# Tuning a minibinder against a bacterial methyltransferase, swap by swap

A leucine near the start of a target helix is the landmark of this site, with aromatic, aliphatic and acidic binder side chains gathered around it. It belongs to bacterial 2-polyprenyl-6-hydroxyphenyl methylase/3-demethylubiquinone-9 3-methyltransferase, and the binder is a helical design of 85 residues. Every gain, loss or tie below, like every structure, is calculated rather than measured.

Target sequence: MNANTQQAEARMPRRSLVSHLRGLIYDHTFAKLTIDWYRAVLERLPAGAVVLDVGIGTGGAVAANAALIRRKALQILGIDIDPDYVTRCRQALERAGLSEQVEVRLESVYDHQGGPYDAVYFSGSFMLLPDPVTALAHVLSLLKPEGRVYFTQTFHERRSPLAEKIKPMLHKVTTIHFGQVTYWDDFRRVAEAAGAEVVDNVVLGRMRNATFRLIEVKPRGSA

Starting binder: GFSLDELQRILVKGEYNDESYEELKEYLKEQGLDKKRQKIVFEGVDEFQKVMKENPNESKEFREDEAEYLIEFIKEIIKSAKEDS

Predicted complex (target, then binder):
């Protein structure tokens, strides 16, 4: 693990890191949308796919997709740094009958060793990471030759100085840490810096100055 | 009655005034917000007004975008108060 990644994580309290991974899920009434976003990603995966879910959270979205996970015989390893979320996720997986197909670990993506994976999925967790270039480059190295990385998250379409100023204030009233405002050009630069090529960019939903997108990337130069 | 939809319309039209302030304050009390959360809401409104003053020649679309974001910000703070109760 590189020193920059561990230094960044050590600067944040453990609770703050957990809040960063969950921030976007609480934007408006997102819970039902994250179920649909999760489904959209899983539907792209081949039968029997081996998946890393980064920032799996309390497992609501994965549990709600139990039938699809079983039908496609997916094997999912979820990671999260919040021990309470990991415990709650295991309970959700048991209730959904997924304990044999989905495992969850208390682990940082920066420390993760595993794979090779058919897919790595950042479900609203990517924009919360302290060093997204390093995280993406790392998980790209864990892919099978035809593997992909998937993202579902929001983007601002036009400059919003208000959002940049007041979004951080939400930390004052919730344990949930909301991520930075993300513009598409900035995301694309991060992906390129990590050695990724954007394969697909799909709008899943739209508000006035925001889109919800599924992004699919692959390592540059791969098939 | 007063609502966040009405507030959004007032903000877009540039008609926010002392009456709007009092109506919003009463609305937030009705939603159960403590004084800390109320303060943060009004800091957000103040930042909106500041952004509009700093960008007087921007389009109506810019004002509409920023007003919508402020409303979503307020909704999130109200949601946080319900989760604490």
């Amino acid at each position: 693990m590189n020193a920059n990644t561990q230094q960044a994580e050590a600067r944040m309290p453990r609770r703050s890191l957990v809040s960063h991974l969950r921030g976007l899920i609480y934007d408006h009434t997102f819970a039902k949308l994250t179920i649909d976003w999760y489904r959209a990603v899983l539907e792209r995966l081949p039968a029997g796919a081996v998946v890393l879910d980064v920032g799996i959270g309390t497992g609501g979205a994965v549990a709600a997709n139990a039938a699809l996970i079983r039908r496609k015989a997916l094997q999912i390893l979820g990671i999260d740094i919040d021990p309470d979320y990991v415990t709650r996720c295991r309970q959700a997986l048991e209730r959904a009958g997924l304990s044999e197909q989905v495992e969850v670990r208390l682990e940082s993506v920066y420390d993760h060793q595993g794979g090779p994976y058919d897919a790595v999925y950042f479900s609203g967790s990517f924009m919360l990471l302290p060093d997204p270039v390093t995280a993406l480059a790392h998980v790209l190295s864990l892919l099978k030759p035809e593997g992909r990385v998937y993202f579902t998250q929001t983007f601002h379409e036009r400059r919003s100085p208000l959002a940049e100023k007041i979004k951080p204030m939400l930390h004052k009233v919730t344990t949930i840490h909301f991520g930075q405002v993300t513009y598409w050009d900035d995301f694309r630069r991060v992906a390129e810096a990590a050695g990724a090529e954007v394969v697909d960019n799909v709008v899943l939903g739209r508000m006035r100055n925001a889109t919800f997108r599924l992004i699919e990337v692959k390592p540059r130069g791969s098939a | 009655g007063f609502s966040l939809d009405e507030l959004q319309r007032i903000l877009v039209k540039g008609e926010y005034n002392d009456e709007s302030y009092e109506e919003l304050k009463e609305y937030l009390k009705e939603q159960g917000l403590d004084k800390k959360r109320q303060k943060i809401v009004f800091e957000g409104v103040d930042e909106f007004q500041k952004v509009m003053k700093e960008n007087p020649n921007e389009s109506k679309e810019f004002r509409e975008d920023e007003a919508e974001y402020l409303i979503e910000f307020i909704k999130e703070i109200i949601k946080s108060a319900k989760e604490d109760s």

That leucine is L162. Residues numbered above 85 are always the target's, and lower numbers are the binder's unless marked otherwise. The binder's third and fourth helices cover a hydrophobic strip running from P161 and L162 through I166 to V173, while acidic side chains pair with R158, K165 and R208. Each candidate is built on the best design so far, called the reference, which is initially the starting binder.

## 1. Position 66

Swapping E to L at position 66 gives a large predicted loss. In the reference, this fourth-helix glutamate hydrogen bonds to S160 and the backbone of L162, and rests against both. Backbone amides at the start of a helix often need an acceptor, which leucine cannot supply. That may be why the candidate has no reliable binding pose.

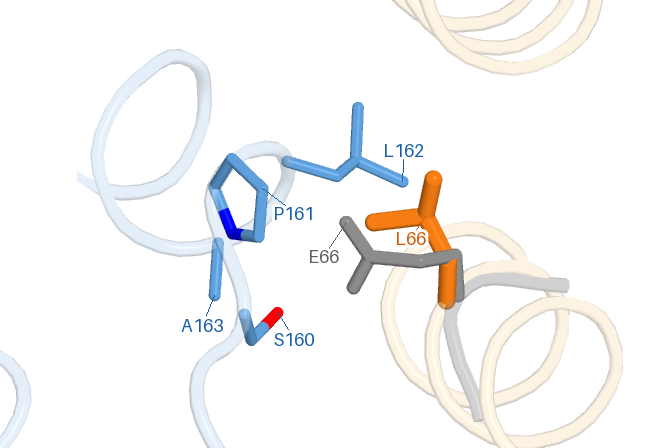
E to L at position 66, overlaid on the reference pose, with the old side chain gray, the new one orange and target S160, P161, L162 and A163 blue. Here and below, any dashes link polar atoms that lie close in one sampled model; the discussion ignores those that don't recur across predictions.

## 2. Positions 37 and 70

With R to L at position 37 and L to W at position 70, the candidate scores far below the reference. R37, on the third helix, normally leans on V173 and hydrogen bonds to its backbone, while L70, on the fourth, only grazes L162 and I166. No convincing complex emerges. Tryptophan may be too bulky here, but either swap could be responsible.

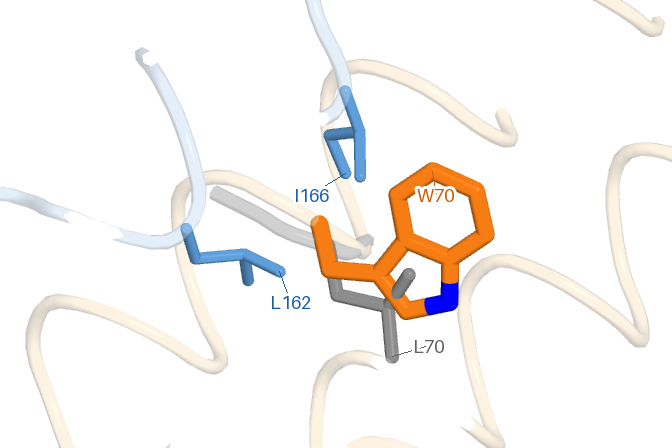
L to W at position 70, placed on the reference pose beside target L162 and I166.

## 3. Positions 43, 44 and 47

This candidate combines E to Q at position 43, G to D at position 44 and E to S at position 47, and predicted affinity falls sharply. E47 ordinarily forms a salt bridge with K165 and lies against I166, whereas E43 and G44 hardly reach the target. The new pose is uncertain. Plausibly, serine is too short to replace E47, and aspartate puts a charge beside hydrophobic L162 and I166.

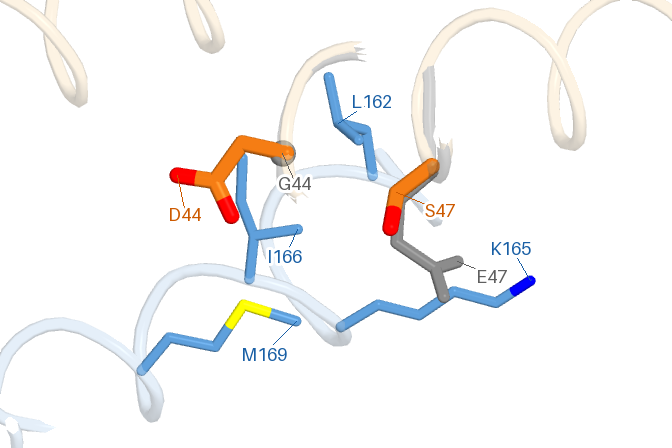
E to S at position 47 and G to D at position 44, on the reference pose near target L162, K165, I166 and M169.

## 4. Position 64

Changing E to W at position 64 underperforms in silico. The salt bridge with R208 gives way to ring packing on the same arginine, and the binder shifts. E68 leaves R208, while Y69 trades I166 for S160 and a hydrogen bond to H156. The large ring seems to cost more in rearrangement than it returns in contact.

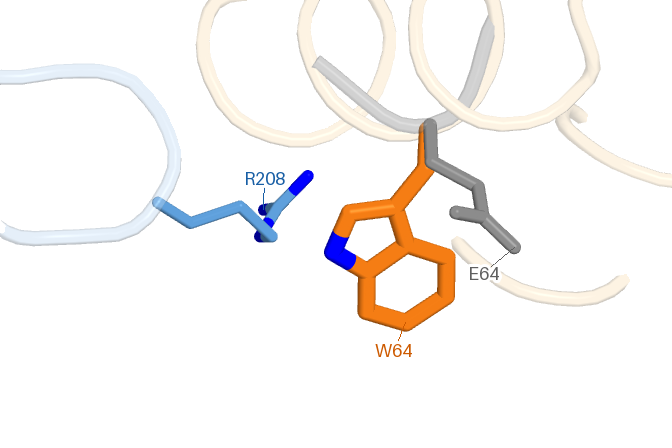
E to W at position 64 beside target R208, with the old binder overlaid on the new pose.

## 5. Positions 61 and 65

Pairing E to K at position 61 with D to S at position 65 is inferior by the score. Both original acids pair with R158, and D65 also bridges to R208 and touches N209. In the altered pose, K61 finds no lasting partner and S65 merely brushes N209. Replacing negative charge with positive beside these arginines is the likely problem.

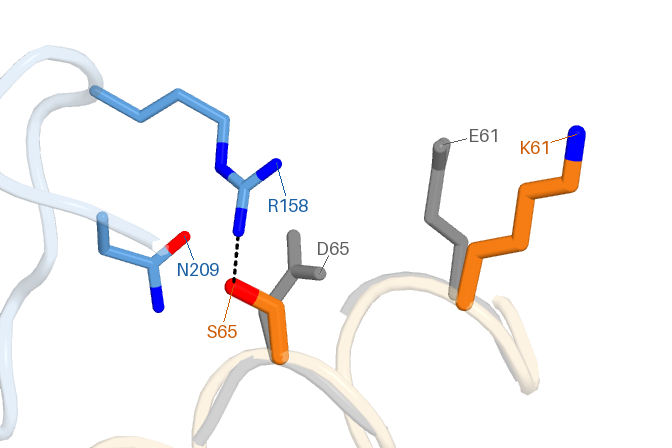
D to S at position 65 and E to K at position 61 near target R158 and N209, with the old binder on the new pose.

## 6. Positions 61 and 72

E to P at position 61, together with E to L at position 72, brings a predicted loss. L72 reaches F178, where the glutamate has no stable contact, but P61 gives up the salt bridge to R158. The binder moves, separating K36 from the side chain of K172 and E68 from R208. Proline may also distort the fourth helix, though its effect is not isolated.

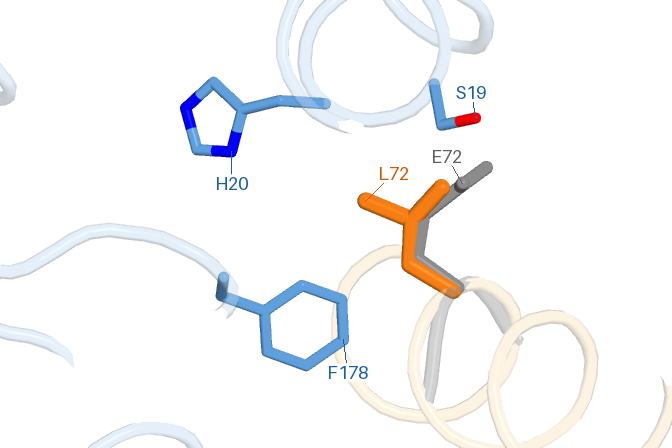
E to L at position 72 with target S19, H20 and F178, the old binder superimposed on the new pose.

## 7. Positions 40 and 70

Predicted affinity falls steeply with I to W at position 40 and L to V at position 70. I40 sits against K172, whereas W40 sits against V173. As the pose changes, K36 loses its packing and backbone hydrogen bond with K172, and R37 stops packing against V173. V70 only skims L162. The tryptophan may displace this end of the interface, and valine may support the helix less well than leucine.

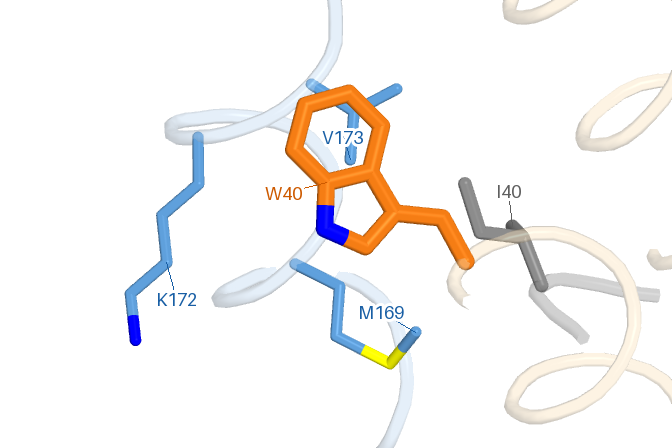
I to W at position 40 among target M169, K172 and V173.

## 8. Position 70

On its own, L to K at position 70 scores far below the reference. The binder can no longer be placed with confidence, which the faint contacts of L70 with L162 and I166 hardly explain. A reasonable inference is that leucine supports the binder's own packing just beneath the interface, where a charge would be costly.

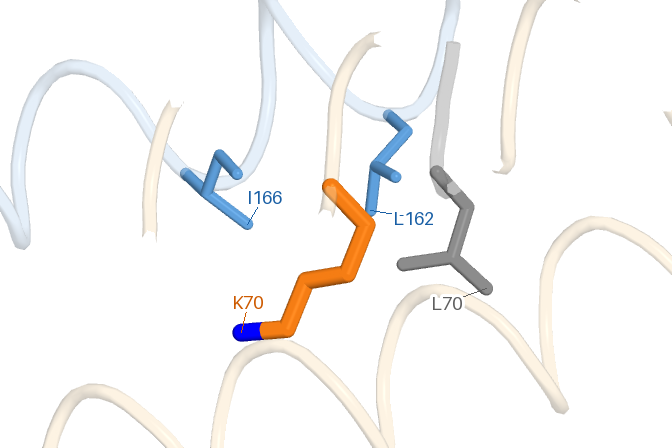
L to K at position 70 next to target L162 and I166.

## 9. Position 66

Trimming E to A at position 66 underperforms heavily in silico. Alanine cannot make the glutamate's hydrogen bonds to S160 and the L162 backbone, and no dependable pose results. Since a small nonpolar residue fares as leucine does, the missing carboxylate is a likelier cause than crowding.

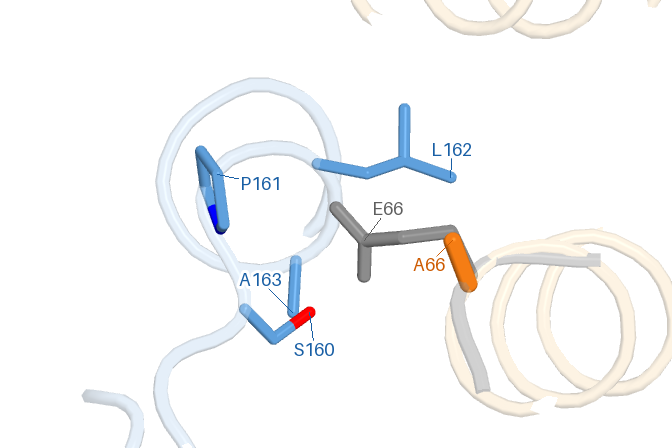
E to A at position 66, set on the reference pose with target S160, P161, L162 and A163.

## 10. Positions 54, 66 and 80

Here the swaps are E to S at position 54, E to D at position 66 and S to H at position 80, and predicted affinity falls. D66 keeps the S160 hydrogen bond and touches L162 but misses its backbone, presumably for lack of reach. S54 drops the K165 salt bridge. H80 turns a marginal contact into backbone hydrogen bonds with V173 and T175, yet the binder shifts and D65 parts from R158.

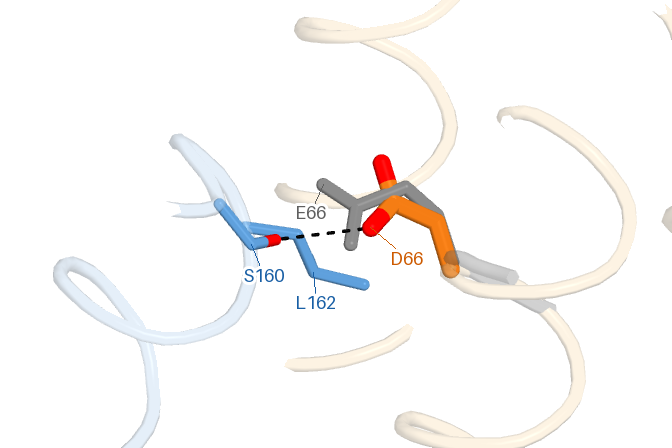
E to D at position 66 by target S160 and L162, with the old binder on the new pose.

## 11. Positions 61 and 62

A candidate carrying E to F at position 61 and F to Y at position 62 scores below the reference. F61 exchanges the R158 salt bridge for a glancing contact with R208, and Y62 only grazes P161, against which F62 packs. The pose moves, and neither new ring appears to find a surface to settle on.

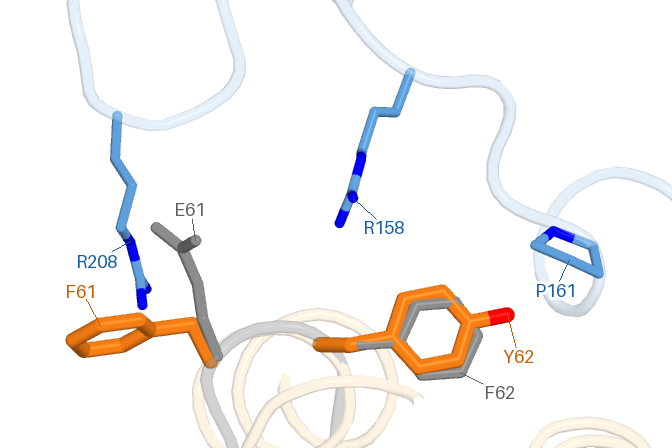
F to Y at position 62 and E to F at position 61 near target R158, P161 and R208, with the old binder on the new pose.

## 12. Positions 44, 69 and 80

G to V at position 44, Y to M at position 69 and S to W at position 80 leave predicted affinity about level. V44 now packs against I166, and M69 keeps H156 and A163 while exchanging I166 for L162. W80 lies on T174 and I176 and hydrogen bonds to T175. However, the shifted binder loses the hold of K36 on K172, perhaps cancelling the added packing. The starting binder remains the reference.

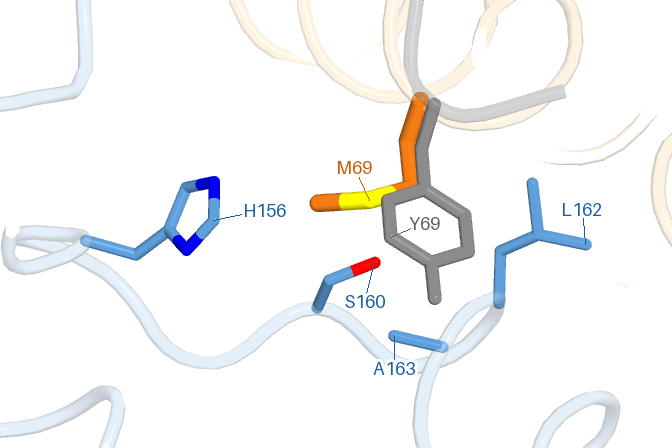
Y to M at position 69 with target H156, S160, L162 and A163, the old binder overlaid on the new pose.

## 13. Positions 5 and 37

With D to E at position 5 and R to S at position 37, the candidate outperforms the reference in silico. Position 5, on the first helix, has no persistent target contact either way. S37 surrenders the arginine's backbone hydrogen bond and scarcely meets V173, while I77 gains packing on that valine. The contacts do not clearly explain the gain. Both swaps enter the new reference.

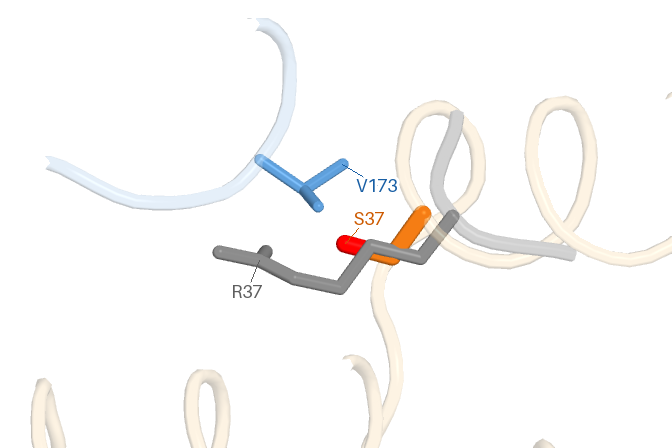
R to S at position 37 beside target V173.

## 14. Positions 64, 69 and 79

Combining E to L at position 64, Y to D at position 69 and K to E at position 79 yields a predicted gain. Y69 lies against A163 and I166, whereas D69 hydrogen bonds to H156, suggesting that a compact acceptor suits this spot. L64 still contacts R208 without the salt bridge, and position 79 stays at the fringe of target T29. The salt bridges from E54 to K165 and E61 to R158 also disappear. No swap can be credited alone, and all three carry forward.

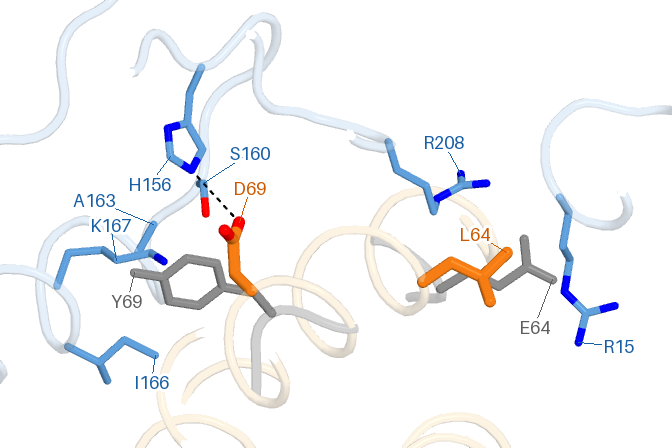
Y to D at position 69 and E to L at position 64, with target residues including H156, S160, A163, I166 and R208.

## 15. Positions 8, 37 and 64

Q to E at position 8, S to Y at position 37 and L to E at position 64 make a candidate that is inferior by the score. E64 recovers the R208 salt bridge, and position 8 remains without a steady partner. Y37 packs against V173, but K36 and I77 lose that valine, and K36 loses its hydrogen bond to the K172 backbone. The tyrosine may be crowding out its neighbours.

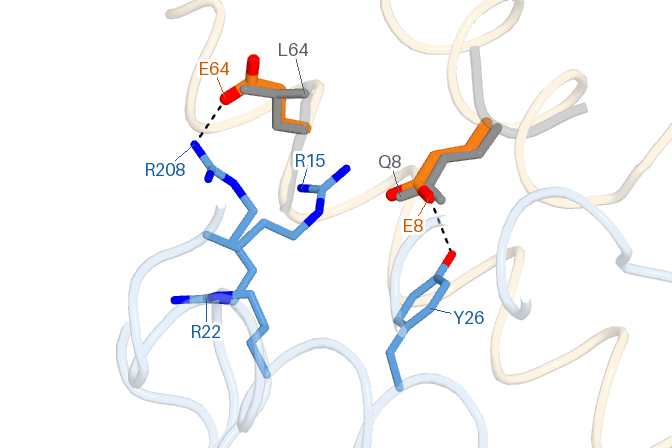
L to E at position 64 and Q to E at position 8, with target R15, R22, Y26 and R208.

## 16. Positions 8 and 65

After Q to M at position 8 and D to E at position 65, predicted affinity falls a long way. Neither residue at position 8 holds the target. D65 spans R158 and R208 and touches N209, but E65 keeps only R158, and L64 slips off R208 as the pose changes. The charge is unchanged, so side-chain length probably matters, although the methionine could contribute.

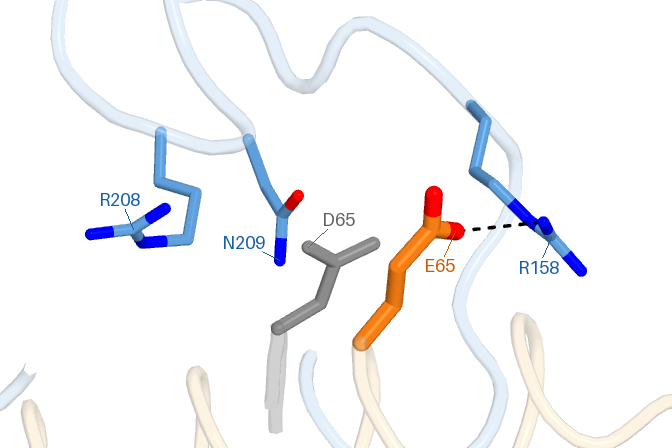
D to E at position 65 among target R158, R208 and N209.

## 17. Position 15

The single swap E to I at position 15 is superior by the score and is kept. Neither side chain makes a lasting target contact, so the effect looks indirect. Along the same first helix, L4 now meets target I25 and Q8 meets target L21, while farther away K36 packs against K172. Isoleucine may help seat this helix against the target's N-terminal region.

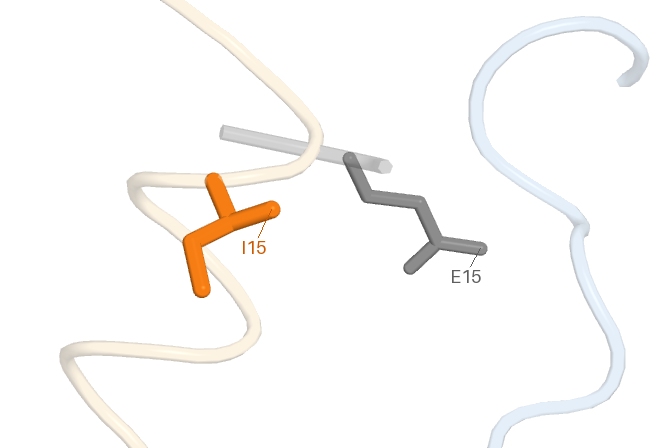
E to I at position 15, with the old binder on the new pose and no target residue near enough to draw.

## The resulting design and what the target wants

Candidate 17 is the overall best and scores far above the start. It carries E5, I15, S37, L64, D69 and E79.

Final sequence: GFSLEELQRILVKGIYNDESYEELKEYLKEQGLDKKSQKIVFEGVDEFQKVMKENPNESKEFRLDEAEDLIEFIKEIIESAKEDS

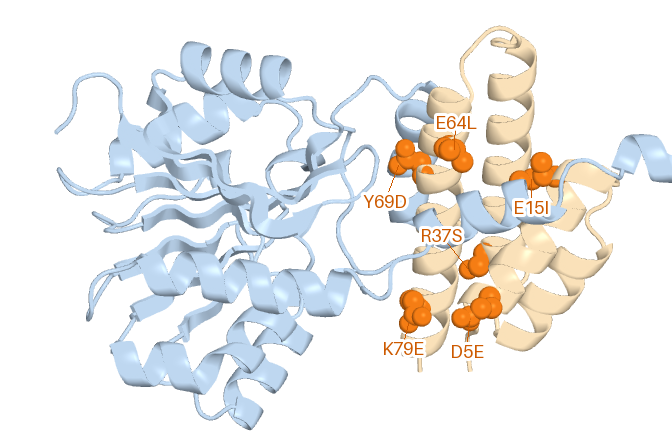
The whole final complex, with the target pale blue, the binder pale orange and side chains that differ from the start as orange spheres.

The predictions favor precisely sized acids on the fourth helix: glutamate at 66 for S160 and the L162 backbone, and aspartate at 65 between R158 and R208. They also favor aspartate at 69, facing H156 and S160, and leucine at 64 against R208, though these arrive as a group with E79.

Around that polar centre, the best model covers the hydrophobic strip with F48 and V51 on L162, F62 on P161, F73 on I166, M169 and L170, and I40 and I77 on V173. E47 and E54 pair with K165, and K36 bonds to the K172 backbone. L4, Q8, V12 and Y16 extend the interface over the target's N-terminal region, apparently helped by isoleucine at 15.

The clearest things to avoid, by these predictions, are a nonpolar residue at 66, lysine in place of leucine at 70, and tryptophan at 64. Combined swaps also caution against changing D65 or putting large rings at 37 and 40, since new local contacts can come at the expense of existing ones.